Binder edits against a GRAM domain-containing protein from Bacteroidota

Target sequence: MKIELQPNETKIDTWTILYIPPGGGKYNGKLTITNKRLLYDAKLDVSAKGLLSEALFIKWGSEGFLEINKADIKDVQVEKSFLAKKAVITLKDDSKHIFNYGALNVDKVAEAIRSN

Starting binder: ESVHSIFIKLMNAAEAARTVDDYARVARRFSRLLRRRIKRGGLTDFDIDLITQIRAMLSEFNKYVARERAAQ

Modelled complex:
Amino acid sequence: MKIELQPNETKIDTWTILYIPPGGGKYNGKLTITNKRLLYDAKLDVSAKGLLSEALFIKWGSEGFLEINKADIKDVQVEKSFLAKKAVITLKDDSKHIFNYGALNVDKVAEAIRSN
Amino acid sequence: ESVHSIFIKLMNAAEAARTVDDYARVARRFSRLLRRRIKRGGLTDFDIDLITQIRAMLSEFNKYVARERAAQ
Repeated sequence: MKIELQPNETKIDTWTILYIPPGGGKYNGKLTITNKRLLYDAKLDVSAKGLLSEALFIKWGSEGFLEINKADIKDVQVEKSFLAKKAVITLKDDSKHIFNYGALNVDKVAEAIRSN
Repeated sequence: ESVHSIFIKLMNAAEAARTVDDYARVARRFSRLLRRRIKRGGLTDFDIDLITQIRAMLSEFNKYVARERAAQ
């Protein structure tokens, strides 16, 4: 999947991180954060369908490619618990997008989301 | 066995664990599985990222077990 950056848009960083979209589901994939957007390329469906997900990898490139404009973000919260260090994003439409870095440090992810 | 399969199994085992001894057994089992998978080779860049996630979880399990046993 090729990401086309806009004029005056620069990539800040990329992480392999779990993503929980509004309405459920769980994916592992690549989150790219720019000064303007969050771009998520879901590589694997890791929801509770475990037996079939590895054998029937869903082609999520185009369908799992989430784009969130930073202008649509209302709030970013960091929640830290045992094995679930998360950046929780609330959009202006009140939908919640969760990026769960598990036991890894999520602070730099949250910093990148908040920056412009 | 793929790194992806090991990752899913570890997530399920972690969710099912209840006691300190459960977490200790999970950590030992999955450390062994992961070591064997790594020795076989043929790891993609994404596999290496998943391994980083797995190692962080196992480290947290071991720290938790050590802390709880020292408090008893």

All structures and binding effects described here are computed predictions rather than measurements.

1. Q: Suppose F46D is introduced into the starting binder, the current lead. What happens to predicted binding? A: It weakens greatly. F46, in binder helix 3, rests against target T16, N28, K43 and L44. With aspartate, the binder cannot be placed reliably, perhaps because a short, charged group cannot replace the ring's broad face.

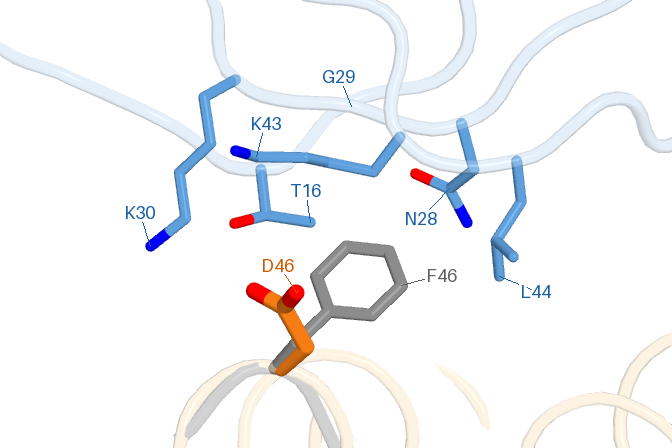
F46D overlaid on the earlier design's pose, with the old side chain gray, the new one orange and target residues, including T16, N28 and K43, blue. The close-ups each come from a single predicted structure, whose polar contacts are dashed; only those that persist from model to model count as bonds in the text.

2. Q: Does the binder bind better or worse after A56L? A: Far worse, by prediction. A56, in helix 3, sits against target loop residues A103 and L104. Leucine leaves no dependable binding mode, suggesting too little room for its branched side chain.

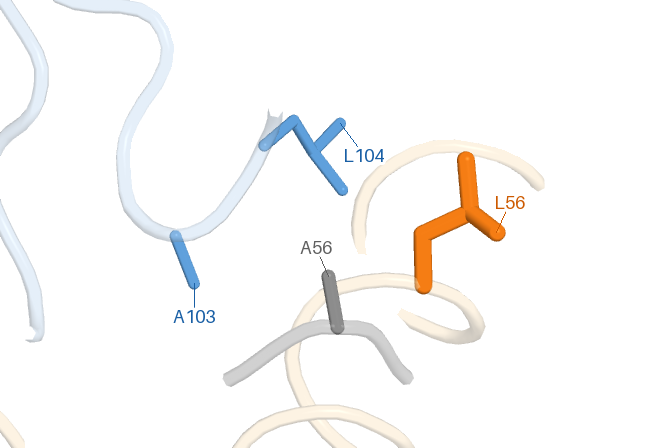
A56L beside target A103 and L104.

3. Q: What do you expect A56E to do to binding strength, if anything? A: Probably weaken it. Glutamate keeps target L104 but loses A103, and binder F61 leaves target F82. New hydrogen bonds from binder H4 and N12 to target N28 and K26, respectively, apparently cannot compensate. Size may again be the problem.

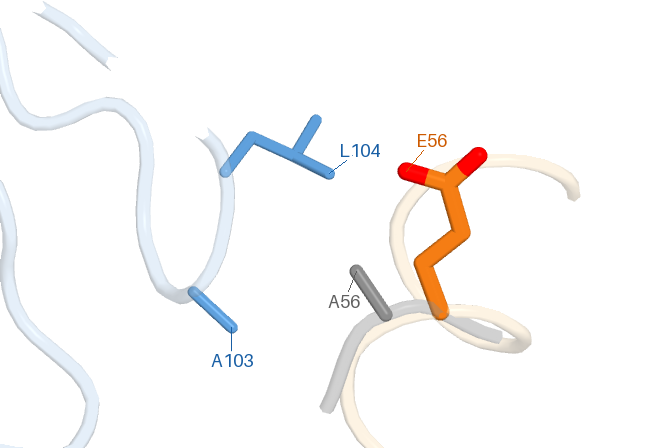
A56E beside target A103 and L104.

4. Q: Suppose F46Q is introduced. What happens to binding? A: It probably weakens sharply. The ring's contacts with target T16, N28, K43 and L44 give way to an uncertain placement. Glutamine is neutral, so charge alone seems not to explain the aspartate result.

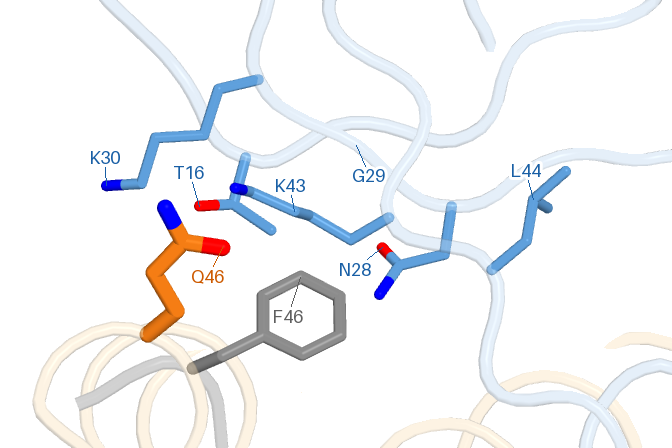
F46Q near target T16, N28, K43 and L44.

5. Q: Is binding better or worse after F46Y? A: Much worse, the prediction says. Tyrosine retains the ring that lies against target T16 and N28, yet no convincing complex emerges. Its hydroxyl may crowd the site or be buried without a partner.

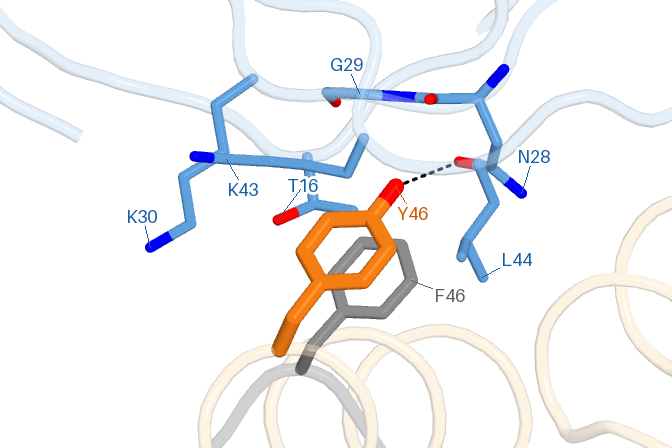
F46Y near target T16, N28, K43 and L44.

6. Q: What should A56M do to binding? A: Probably weaken it severely. Where alanine fits against target A103 and L104, methionine leaves the binder's position unresolved. Even a flexible hydrophobic chain seems too large here.

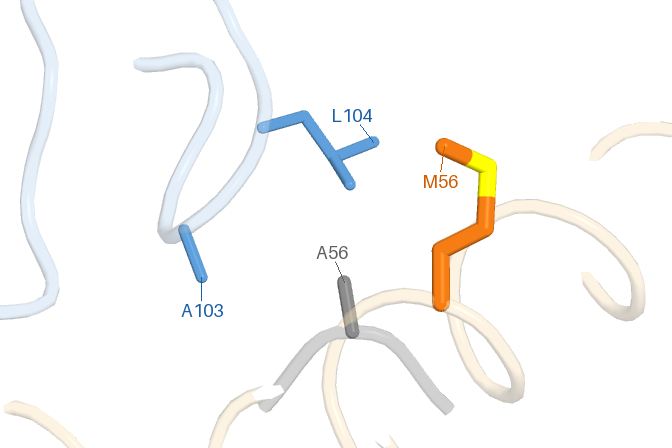
A56M beside target A103 and L104.

7. Q: Suppose the binder carries Q53Y. How does binding change? A: It likely falls steeply. Q53, in helix 3, hydrogen-bonds to target N28 and the backbone of T16. Tyrosine yields no trustworthy arrangement, plausibly because its rigid ring cannot reproduce the amide's bonding geometry.

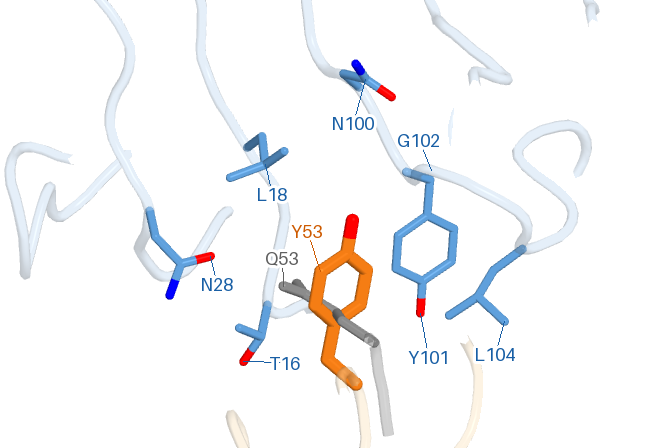
Q53Y among target T16, N28, Y101 and L104.

8. Q: Does the binder bind better or worse after D49Y? A: Far worse, as modelled. D49, in helix 3, hydrogen-bonds to target T16 and forms a salt bridge with K30. Tyrosine removes the charge and adds bulk, either of which could explain why no reliable complex is found.

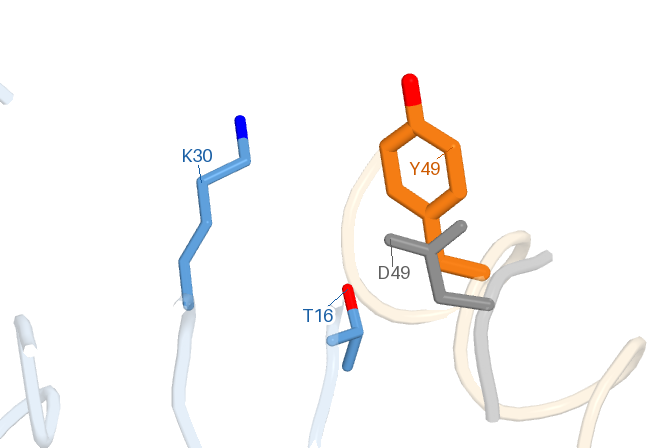
D49Y beside target T16 and K30.

9. Q: What do you expect M11H to do to binding? A: Probably strengthen it. M11, in helix 1, only grazes target K26, whereas histidine settles against both L18 and K26. Binder I8 and N12 also gain contacts with target K26, and binder H4 gains a backbone hydrogen bond with target N28. The compact polar ring may seat the whole helix better. This mutant becomes the current lead.

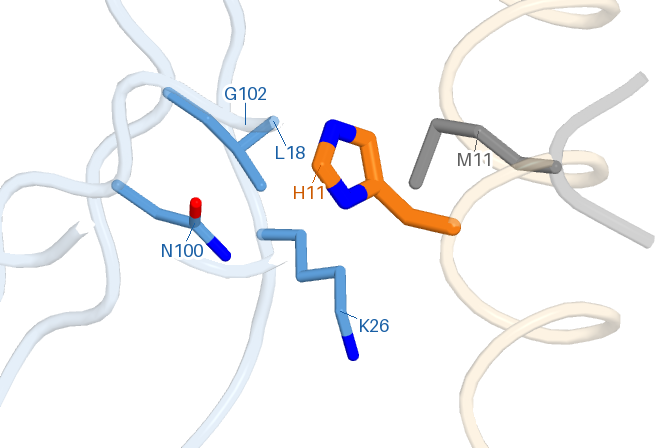
M11H near target L18 and K26.

10. Q: Suppose F46D is now added to M11H. What happens to binding? A: It probably weakens greatly. In the current lead, F46 covers target T16, N28, G29, K30 and K43. Aspartate instead forms salt bridges with the two lysines, while binder H11 loses target K26. Charge pairing seems a poor substitute for the ring's packing.

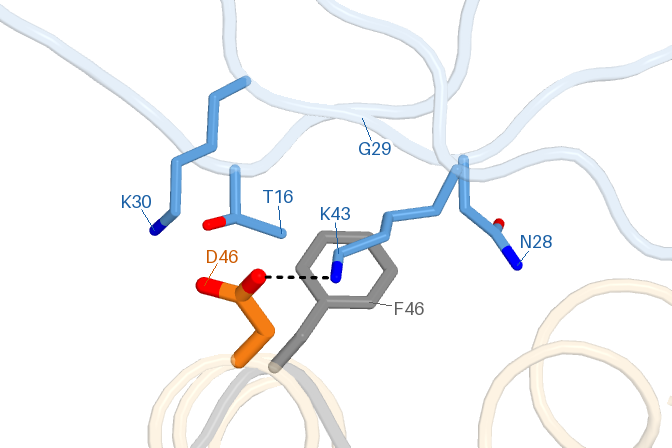
F46D near target T16, N28, K30 and K43.

11. Q: Is binding better or worse after E15N? A: Far worse, by prediction. E15, in helix 1, forms a salt bridge with target K26. With the shorter, neutral asparagine, the binder has no well-defined placement, suggesting that this charge pair helps anchor the helix.

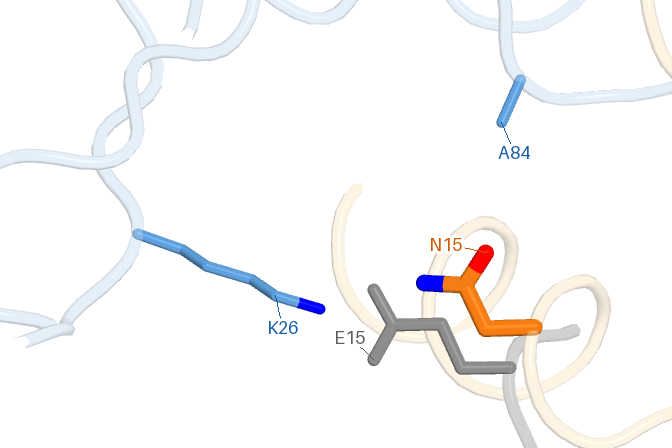
E15N with target K26 and A84.

12. Q: What should D21K do to binding, if anything? A: Probably strengthen it. Neither residue at this helix 2 position touches the target consistently, so contacts do not explain the gain. D21K joins M11H in the current lead.

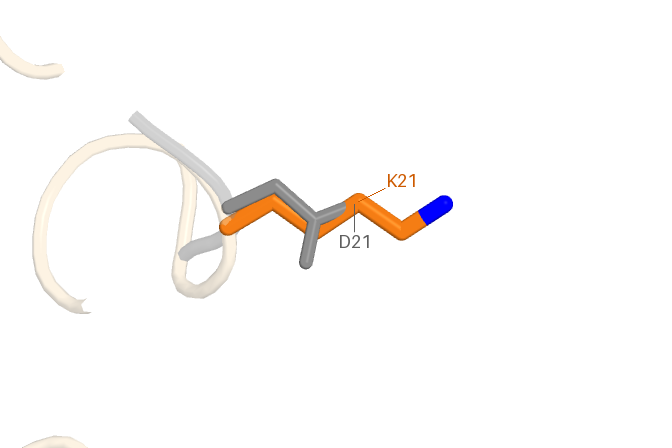
D21K, with no target residue near enough to show.

13. Q: Suppose F61I is introduced. What happens to binding? A: It likely improves. F61, in helix 3, meets target F82 and L83. Isoleucine keeps only L83, which binder E60 stops touching. A smaller hydrophobic group may fit this loop more comfortably, though lost contacts alone do not explain the gain. The current lead becomes M11H/D21K/F61I.

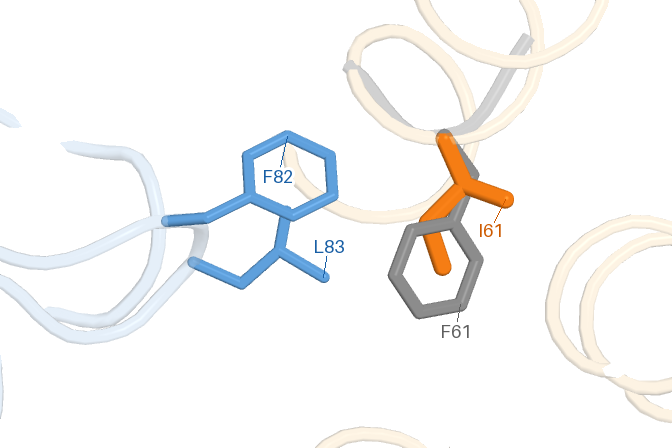
F61I beside target F82 and L83.

14. Q: Does the binder bind better or worse after K9N? A: Neither, it is expected to be similar. This helix 1 position makes no lasting target contact as lysine or asparagine, which fits the outcome. The edit is not kept.

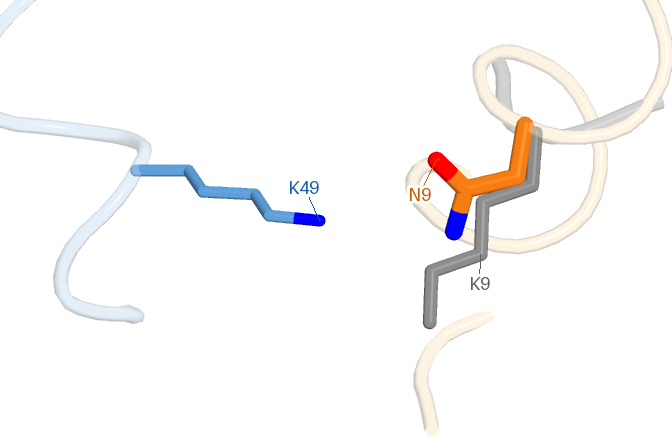
K9N with target K49.

15. Q: What do you expect Y23K to do to binding? A: Probably weaken it. Lysine, like tyrosine, reaches target F82 from helix 2, but the binder shifts. Helix 1 gains some contacts while binder H4, I8 and H11 lose interactions with target N28, K26 and L18, respectively. An aromatic partner for F82 may help hold the orientation. The current lead stands.

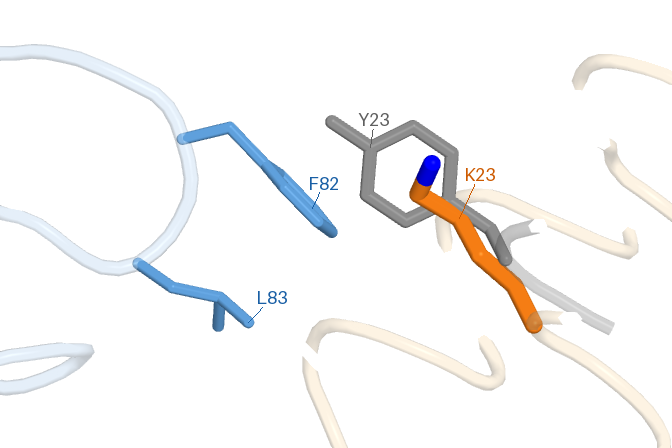
Y23K beside target F82 and L83.

16. Q: Suppose the binder carries L50Y. How does binding change? A: It likely drops sharply. L50, in helix 3, leans on target N28. Tyrosine adds contact with target T16 and a hydrogen bond to the G29 backbone, but binder F46 loses target N28 and binder M57 loses target G102. The larger ring may disturb the surrounding packing.

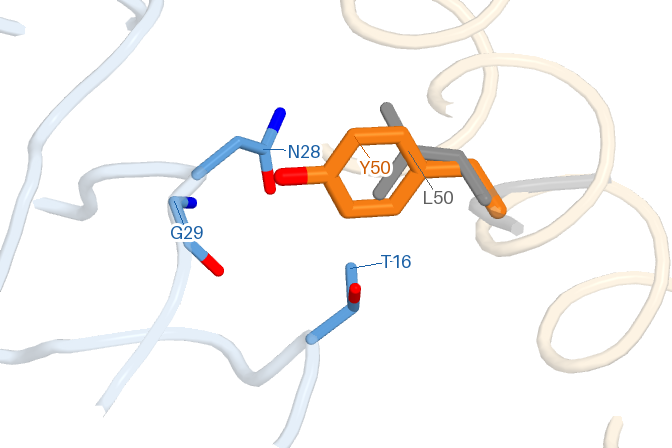
L50Y beside target T16, N28 and G29.

17. Q: Is binding better or worse after H11Y? A: Much worse, as computed. Both rings touch target L18 and K26, while binder A56 gains target L104 and binder M57 loses target G102. Tyrosine may be too bulky, but these small contact changes hardly explain so large a drop.

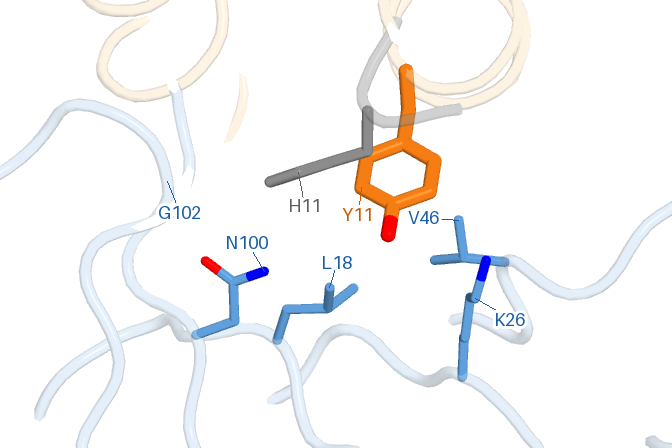
H11Y near target L18, K26 and G102.

The best design overall is M11H/D21K/F61I, predicted to bind far better than the start and with a confidently modelled interface.

Final binder: ESVHSIFIKLHNAAEAARTVKDYARVARRFSRLLRRRIKRGGLTDFDIDLITQIRAMLSEINKYVARERAAQ

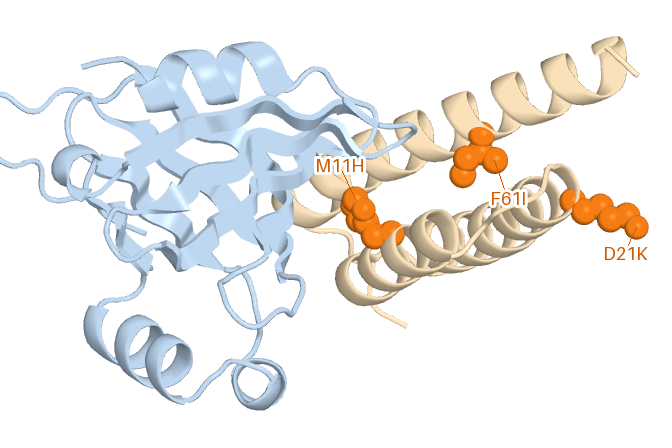
The final complex, with the target pale blue, the binder pale orange and the M11H/D21K/F61I side chains as orange spheres.

Against the target's strands, the predictions favor a helix 3 that combines fitted packing with polar anchors. Binder F46 covers the patch around target T16 and N28, with L50 alongside. Binder D49 pairs with target K30, and the amide of binder Q53 bonds to the target's T16 backbone. Helix 1 does best with a compact H11 against target L18 and K26 and an acidic E15 for that lysine, supported by binder H4, I8 and N12.

At the target's F82 and L83 loop, the favored design offers aromatic Y23 and Y64 and aliphatic M57 and I61, although positions 57 and 64 are untested. Lysine is preferred to aspartate at binder position 21, for unclear reasons.

The predictions argue against enlarging binder A56, replacing F46, removing the E15 charge, exchanging Y23 for lysine, or placing tyrosine at positions 11, 49, 50 or 53. An added salt bridge or hydrogen bond is not expected to help when it costs well-fitted packing.